# Stepwise substitution in a minibinder against the chemotaxis protein CheW

The target was the purine-binding chemotaxis protein CheW from Thermotogota, and the binder was a 90-residue minibinder.

Target sequence: MAEKKEQAVAKREKIEEILSFKIGKQEFAFNVDSVELVIERAEITPVPKSRSYIEGVMNLRGRIVPVVDLTKLIHIETEADQHFENVLIVKHEGAEVGFFVNEVREVINVKESEIDTGARTDQLDQKVRGVVKRGKRLILFMDIDQIMKACEGE

Starting binder sequence, the first parent sequence: GMTKEEIEKERPEATKIVDRLLKRIFGDGVPIRFGVFYVPDEDGEINIYIIMIMEGKLYAIELPDSSEEAIEKALEDLKKNPKKYDVQNQ

In silico complex, binder last:
């Protein structure tokens, strides 16, 4: 079909692959390219005097990976009894961080035109790259560069 | 629907209106982070949202348009009925 040919010719029609996941009832997404794997929660070793959003570290096959609560990073409260059973491992520009999630949902292919990414640098502390709508689902597409910088304290 | 050019012209004014009305309605003492988003649905129709973090809660507020009247009505309703817009209560 001509769609693949038109996409190659159009040069500005980009497809983003995003992985959606839930924390509580809210759906978020990261670029698939940044996601290394999803694992069950392992024992988390607290790190004294770390930032509040760093819950600790875990041993991932011999590597020490910090584990972060994304909701604390973006200043959203979770339910008091919130229990995260999964960790989404992200690797981006040489840094590796785990994020607590309740559920990984699916990979979604989105066209650049389906994402409102306009003045995002001035909105929500620049951590939300855009918003994607699928039926009644409203998915916050996170800016992985800004998220990883925040994890490093920058 | 709106073009990207129309959205980018409208968003700064809508953002200023939201910022001013948030200060009037909720006061200066509450840290509020927000953004105004013009989100196409699967049919390409633009849906306008205020996405907001206030007092540890994430709110999604759909607007019929980005007029000052629509924004004011939505934010007043948020103040009176916050659970209606809290994404964790959906």
């Amino acid at each position: 079909m001509a769609e693949k040919k038109e996409q190659a010719v159009a040069k500005r029609e980009k497809i983003e692959e995003i992985l959606s996941f839930k924390i509580g009832k809210q759906e978020f997404a990261f670029n698939v390219d940044s996601v290394e794997l999803v694992i069950e929660r392992a024992e988390i070793t607290p790190v004294p005097k770390s930032r509040s959003y760093i819950e600790g570290v875990m041993n991932l096959r011999g590597r020490i990976v910090p584990v972060v609560d994304l909701t604390k990073l973006i200043h959203i409260e979770t339910e008091a009894d919130q229990h995260f059973e999964n960790v989404l491992i992200v690797k981006h520009e040489g840094a590796e961080v785990g994020f607590f999630v309740n559920e990984v949902r699916e990979v979604i292919n989105v066209k650049e035109s389906e994402i409102d990414t306009g003045a995002r640098t001035d909105q929500l502390d620049q951590k939300v790259r855009g918003v994607v709508k699928r039926g009644k689902r409203l998915i916050l597409f996170m800016d992985i560069d800004q998220i990883m910088k925040a994890c490093e304290g920058e | 629907g709106m073009t990207k050019e129309e959205i980018e012209k409208e968003r700064p004014e809508a953002t200023k209106i939201v910022d001013r009305l948030l200060k009037r309605i909720f006061g200066d003492g509450v840290p509020i982070r927000f953004g105004v988003f013009y989100v196409p649905d699967e049919d390409g129709e633009i849906n306008i949202y205020i996405i907001m973090i206030m007092e540890g809660k994430l709110y999604a507020i759909e607007l019929p348009d980005s007029s000052e009247e629509a924004i004011e009505k939505a934010l007043e309703d948020l103040k009176k009925n916050p659970k209606k817009y809290d994404v964790q209560n959906q």

All structures and outcomes below were computed rather than measured: each effect reflects how a structure prediction model judged the interface, and none has been confirmed by experiment.

## 1. Y49R

The first step made a single substitution, Y49R, in the second strand of the binder. In the parent sequence, Y49 formed a hydrogen bond to target K133 and rested against target L138. Per the model, Y49R probably impairs recognition of the target, and the parent sequence was kept. The new R49 lay close to K133, and neither earlier contact remained. The likely reason is charge, since arginine and lysine are both positive and repel each other.

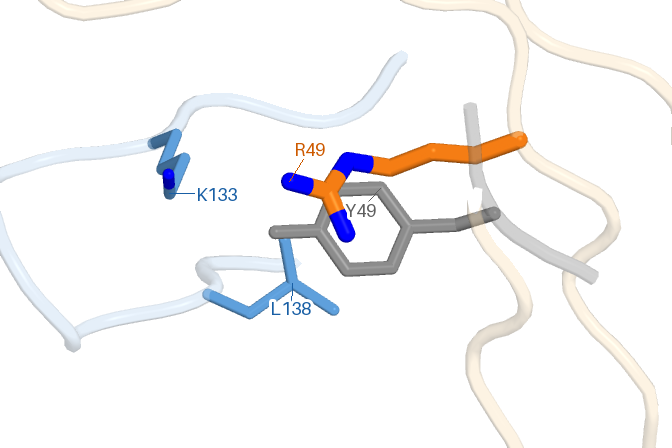
Close-up of Y49R, with the old side chain in gray, the new one in orange and target residues K133 and L138 in blue. The close-ups each come from a single predicted structure, whose polar contacts are dashed; a bond that most other predictions lack is treated as absent in the text.

## 2. E8K and F37R

The second step combined E8K, in the first helix, with F37R, in the first strand. E8 sat near target D116, an unfavorable pairing of two negative charges. F37 was buried against target L124, V128, G130 and V131. Swapped into the parent sequence, the pair was predicted to impair binding to the target, and neither substitution was carried forward. K8 made no lasting contact with the target. R37 gained a salt bridge with D125 and hydrogen bonds to the backbone of V128 and R129, but its contact with L124 was gone. A charged side chain probably suits this largely hydrophobic patch less well than phenylalanine, although the two changes were not separated.

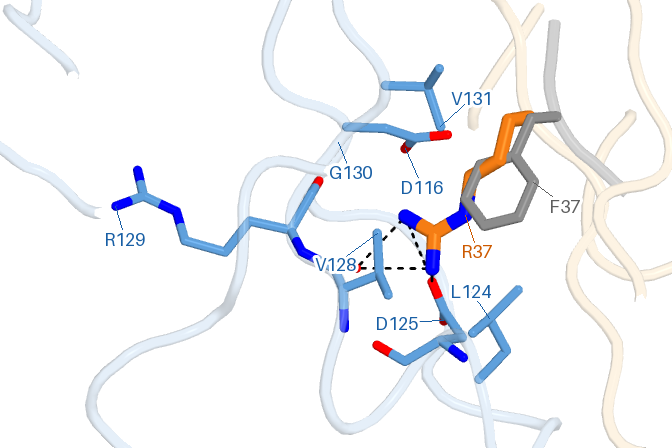
Close-up of F37R, with target residues D116, L124, D125, V128, R129, G130 and V131.

## 3. E42N, N47H and Q88H

Three substitutions were made together: E42N in a loop, N47H in the second strand and Q88H in the C-terminal loop. E42 lay against target R134, and N47 made only slight contact with target K133. The side chain of Q88 hydrogen-bonded to the backbone of target I23 and K25 and lay along K25. The predicted consequence of the three changes was preserved binding, about level with the parent sequence, which stayed in place. N42 kept only light contact around K133, R134 and G135, while H47 settled against K133. H88 touched K25 and Q26 and hydrogen-bonded to Q26. Polar contacts were thus exchanged rather than simply lost, which may be why little changed overall.

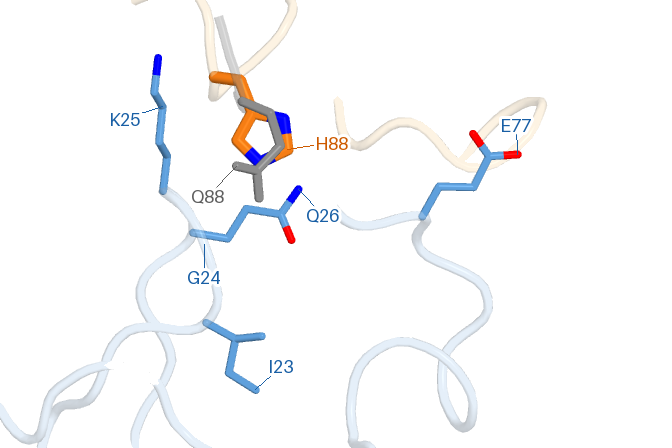
Close-up of Q88H, with target residues I23, G24, K25, Q26 and E77.

## 4. I7N and Q88D

This step paired I7N, in the first helix, with Q88D, in the C-terminal loop. I7 made slight contact with target D116, and Q88 had the contacts with I23 and K25 described above. Per the model, the pair probably leaves recognition of the target intact, and the parent sequence again stood unchanged. N7 made no lasting contact. D88 still lay against K25, received support from a hydrogen bond between its own backbone and K25, and formed another hydrogen bond to Q26. A negative side chain is compatible with the positive K25, which may have offset the loss of the contact with I23.

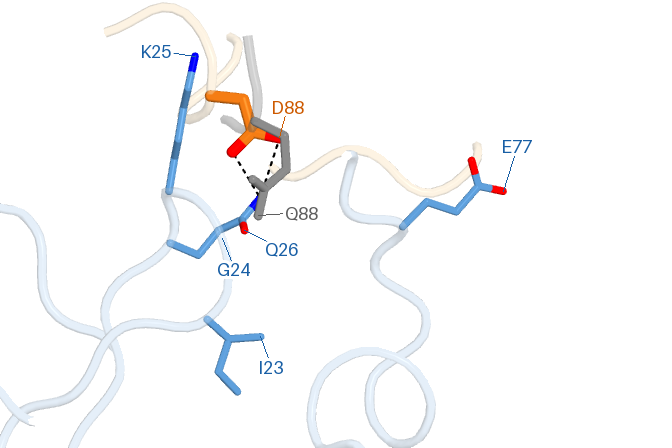
Close-up of Q88D, with target residues I23, G24, K25, Q26 and E77.

## 5. Y38H and N47T

The fifth step joined Y38H, in the first strand, to N47T, in the second. The backbone of Y38 hydrogen-bonded to target D116, and N47 only grazed K133. Swapped into the parent sequence, the two changes were predicted to boost binding to the target, so H38 and T47 together entered the new parent sequence. The contacts do not explain this result: H38 had no lasting contact with the target, and T47 touched K133 as lightly as asparagine had. Nor can the gain be assigned to either substitution alone.

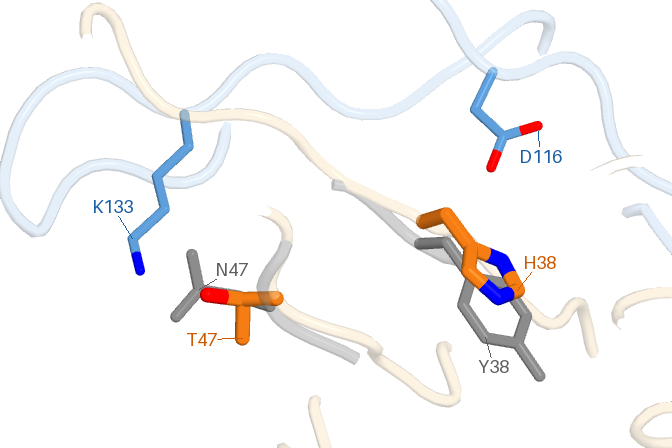
Close-up of Y38H and N47T, with target residues D116 and K133.

## 6. F34I and G56W

Here F34I, in the first strand, was combined with G56W, in the loop between the second and third strands. F34 and target L124 were joined by a hydrogen bond between their backbones, as were G56 and target E77. The predicted consequence of F34I with G56W was greatly weakened binding, and the parent sequence was retained. I34 lost the backbone bond and made only light contact with A119, T121, D122 and D125. W56 kept its backbone bond and covered H75, I76 and E77. Elsewhere, binder R33 lost its salt bridge with D125, F37 exchanged contact with G130 for contact with T117, and T47 gained a hydrogen bond to K133. The added tryptophan surface evidently did not compensate, perhaps because so large a side chain disturbed its surroundings.

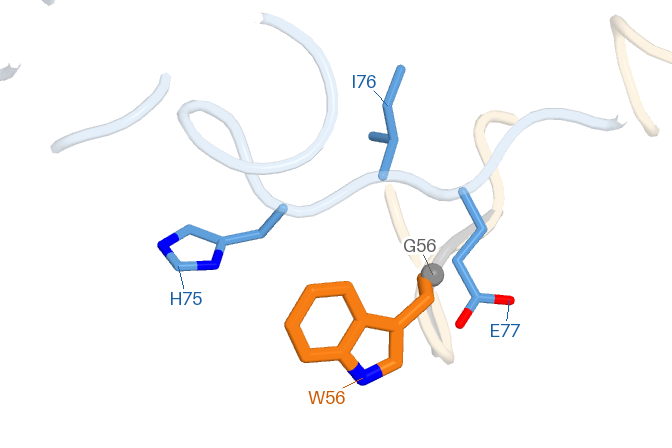
Close-up of G56W, with target residues H75, I76 and E77.

## 7. I7Q, F34Y and F37D

Three substitutions were tested together: I7Q in the first helix, and F34Y and F37D in the first strand. I7 had no lasting contact in this parent sequence, F34 held its backbone bond to L124, and F37 filled the patch formed by L124, V128, G130 and V131. Per the model, the combination probably impairs recognition of the target severely, and it was not adopted. Q7 touched G118 lightly. Y34 kept the bond to L124, added a backbone hydrogen bond to T121 and lay against Q123. D37 reached only V131, and binder R11 lost its salt bridge with D116. The small, charged aspartate probably filled the hydrophobic patch poorly, though its share of the loss was not isolated.

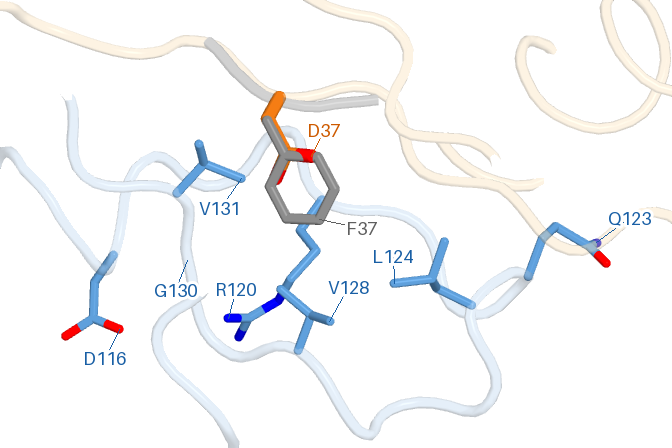
Close-up of F37D, with target residues D116, R120, Q123, L124, V128, G130 and V131.

## 8. V39F, P40N and I53S

This step changed V39F and P40N, neighbors in the first strand, and I53S in the second. V39 lay against target V131 and K133, P40 against E114, and I53 against I76 and L124. Swapped into the parent sequence, the three changes were predicted to impair binding to the target by a large margin, and all were set aside. The model did not place the new side chains reliably, so their contacts cannot be read. Serine is smaller and more polar than isoleucine and may have left the I76 and L124 surface poorly covered, but the data do not separate the three effects.

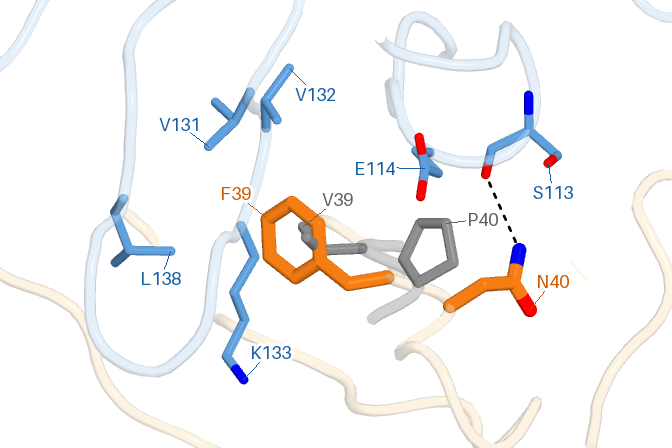
Close-up of V39F and P40N, with target residues S113, E114, V131, V132, K133 and L138.

## 9. F34W, H38Y and Q88N

The ninth step combined F34W and H38Y, both in the first strand, with Q88N in the C-terminal loop. H38Y restored the original tyrosine. F34 had its backbone bond to L124, H38 had no lasting contact, and Q88 hydrogen-bonded to K25 through its own backbone and also from its side chain to the backbone of K25. The predicted consequence of the three changes was strengthened binding, and W34, Y38 and N88 joined T47 in the parent sequence. W34 preserved the backbone bond, and Y38 still lacked a lasting contact. N88 kept the side-chain bond to the backbone of K25 and lay against Q26. These modest differences do not account for the gain, which belongs to the set as a whole.

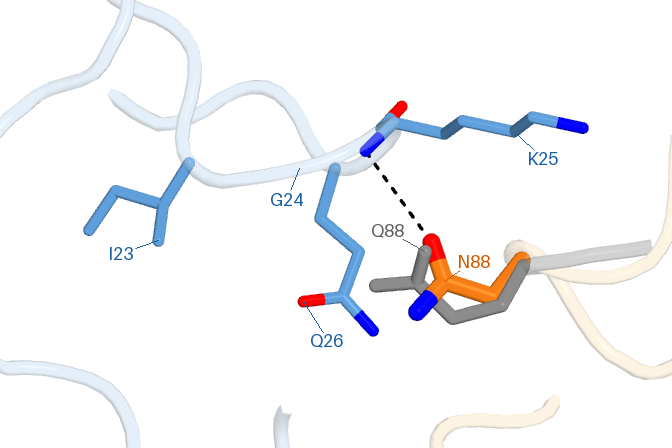
Close-up of Q88N, with target residues I23, G24, K25 and Q26.

## 10. R33H, Y49V and G56F

The next step made R33H in the first strand, Y49V in the second and G56F in the loop that follows it. R33 formed a salt bridge with D125, hydrogen-bonded to H75 and lay against H75, L124 and D125. Y49 contacted K133 and L138 as before, and G56 held its backbone bond to E77. Per the model, the combination probably impairs recognition of the target by a wide margin, and the parent sequence was kept. H33 retained contact with L124 and D125, including a hydrogen bond to D125, but lost H75. V49 only brushed L138. F56 kept the backbone bond and added contact with H75 and E77, while T47 gained a hydrogen bond to K133. Valine cannot replace the hydrogen bond of tyrosine, which may have contributed to the loss.

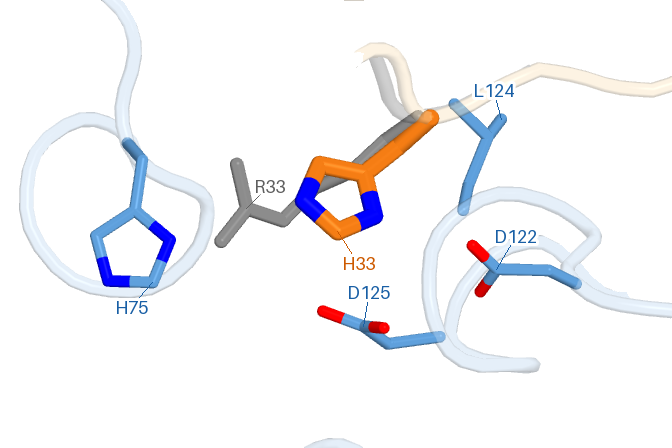
Close-up of R33H, with target residues H75, D122, L124 and D125.

## 11. A60N

A single substitution followed, A60N in the third strand, where A60 made only faint contact with target L138. Swapped into the parent sequence, A60N was predicted to boost binding to the target, and N60 was carried forward. N60 rested more fully against L138, and the backbone of binder Q90 gained a hydrogen bond to K25. In exchange, L58 lost contact with L140, and N88 lost contact with Q26. The larger asparagine side chain probably covers L138 better than alanine can.

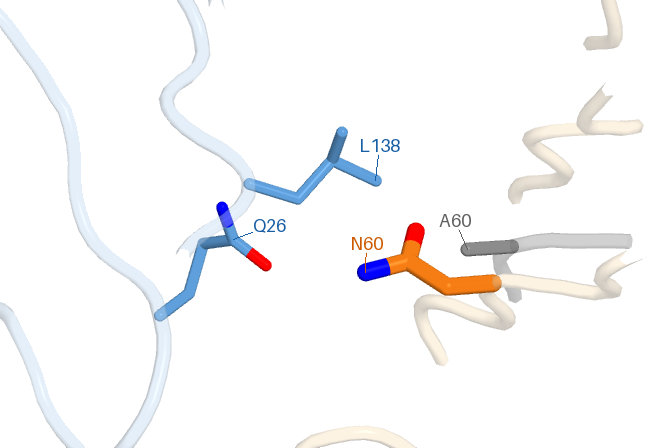
Close-up of A60N, with target residues Q26 and L138.

## 12. R33A

This step substituted R33A alone, in the first strand. In the current parent sequence, R33 lay against L124 and formed a salt bridge with D125. The predicted consequence of R33A was weakened binding, and R33 was retained. A33 still touched L124 but could not form the salt bridge; elsewhere, N60 gained a hydrogen bond to Q26. The loss of a positive charge opposite D125 is the likeliest reason.

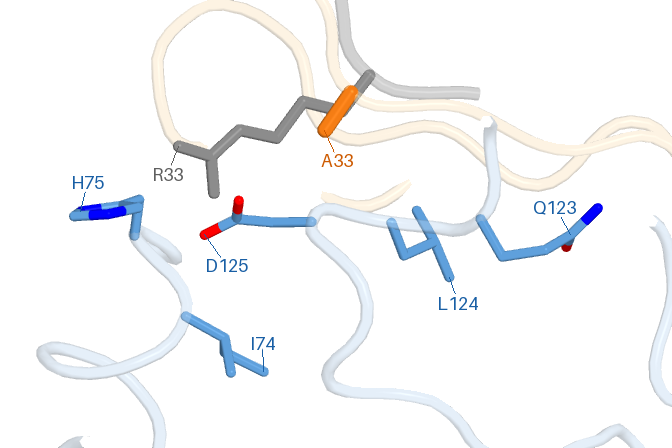
Close-up of R33A, with target residues I74, H75, Q123, L124 and D125.

## 13. V36R, K57I and L58K

Three substitutions were combined: V36R in the first strand, and K57I and L58K in the third. V36 made slight contact with D116, G118 and D122, K57 formed a salt bridge with E77, and L58 lay against Q26 and I76. Per the model, the set probably impairs recognition of the target strongly, and none of it was adopted. R36 touched the same residues just as lightly, and I57 lost all lasting contact. K58 hydrogen-bonded to Q26 and lay against I76 and L140. Several smaller contacts shifted elsewhere, with N88 exchanging its bond to the backbone of K25 for one to Q26. The uncharged isoleucine could not maintain the salt bridge with E77, a plausible part of the loss.

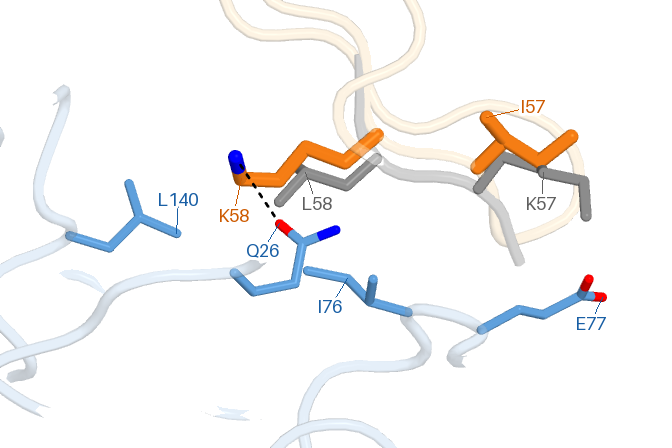
Close-up of L58K and K57I, with target residues Q26, I76, E77 and L140.

## 14. T15V and I53Q

Here T15V, in the first helix, accompanied I53Q, in the second strand. T15 lightly touched T121 and D122, and I53 lay against I76 and L124. Swapped into the parent sequence, the pair was predicted to impair binding to the target, and the parent sequence was unchanged. V15 made similarly light contact, now with A119 and D122. Q53 hydrogen-bonded to the backbone of I74 and H75 but gave up its contacts with I76 and L124. Polar glutamine is probably a weaker match than isoleucine for those two hydrophobic residues.

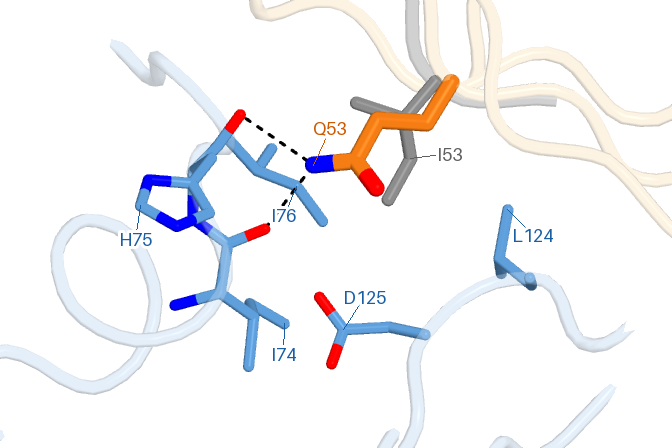
Close-up of I53Q, with target residues I74, H75, I76, L124 and D125.

## 15. I51Y and N88L

This step paired I51Y, in the second strand, with N88L, in the C-terminal loop. I51 lay against L124, V131 and L138, and the side chain of N88 hydrogen-bonded to the backbone of K25. The predicted consequence of the pair was weakened binding, and neither substitution was kept. Y51 retained all three contacts and added Q26 and L140, with a hydrogen bond to Q26. L88 touched Q26 and I76 but lost the bond to K25, and N60 lost contact with L138. Leucine's side chain cannot form a hydrogen bond, which may explain part of the result despite the wider contact made by Y51.

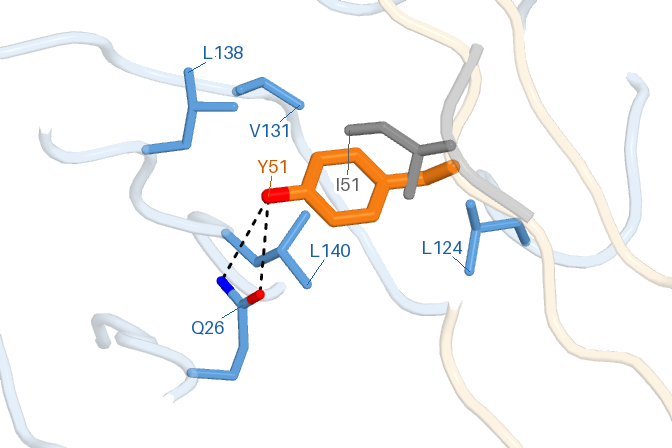
Close-up of I51Y, with target residues Q26, L124, V131, L138 and L140.

## The best design

The best design was the parent sequence established by A60N. It differed from the starting sequence by F34W, N47T, A60N and Q88N, and was predicted to bind far better than that sequence.

Final binder sequence: GMTKEEIEKERPEATKIVDRLLKRIFGDGVPIRWGVFYVPDEDGEITIYIIMIMEGKLYNIELPDSSEEAIEKALEDLKKNPKKYDVNNQ

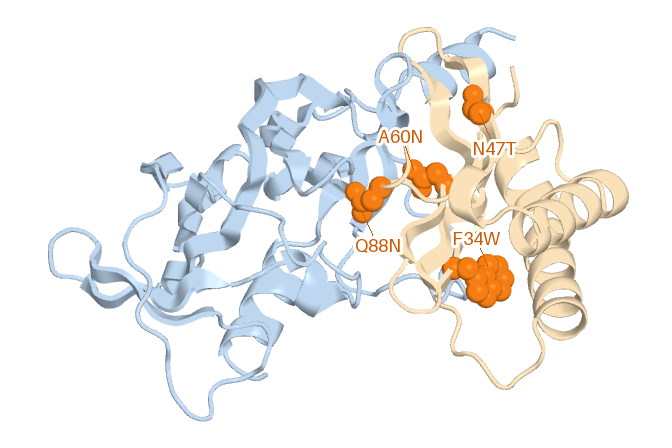
The whole final complex, with the target in pale blue, the binder in pale orange and the side chains that differ from the start as orange spheres.

## What this target wants from a binder

The predictions favor a hydrophobic center flanked by matched polar and charged contacts. At the center, F37, I51 and I53 cover target L124 together with V131, L138 or I76. Arginine and aspartate at position 37, and serine and glutamine at position 53, all appeared in weaker designs, though always alongside other changes. The larger tyrosine at position 51 also brought no benefit in its one combination.

Around this center, the clearest evidence comes from single substitutions. Position 33 favors arginine, whose positive charge pairs with D125. Position 49 favors tyrosine over arginine, which brings a second positive charge to K133. Position 60 favors asparagine over alanine, with fuller contact at L138. K57, opposite E77, probably deserves to be kept, but its replacement was tested only within a set.

Position 88 tolerated several polar side chains near K25 and Q26, whereas leucine appeared in a weaker pair. At position 34, tryptophan belonged to a favorable set, and isoleucine and tyrosine to unfavorable ones. Glycine at position 56 is the safer choice, since both aromatic replacements came in much weaker combinations despite added contacts. The value of tyrosine or histidine at position 38, and of threonine at position 47, remains unresolved.

The main things to avoid are polar or charged side chains facing the hydrophobic center, positive charge beside K133, and loss of the positive charge facing D125. More contacts alone did not reliably predict a better design.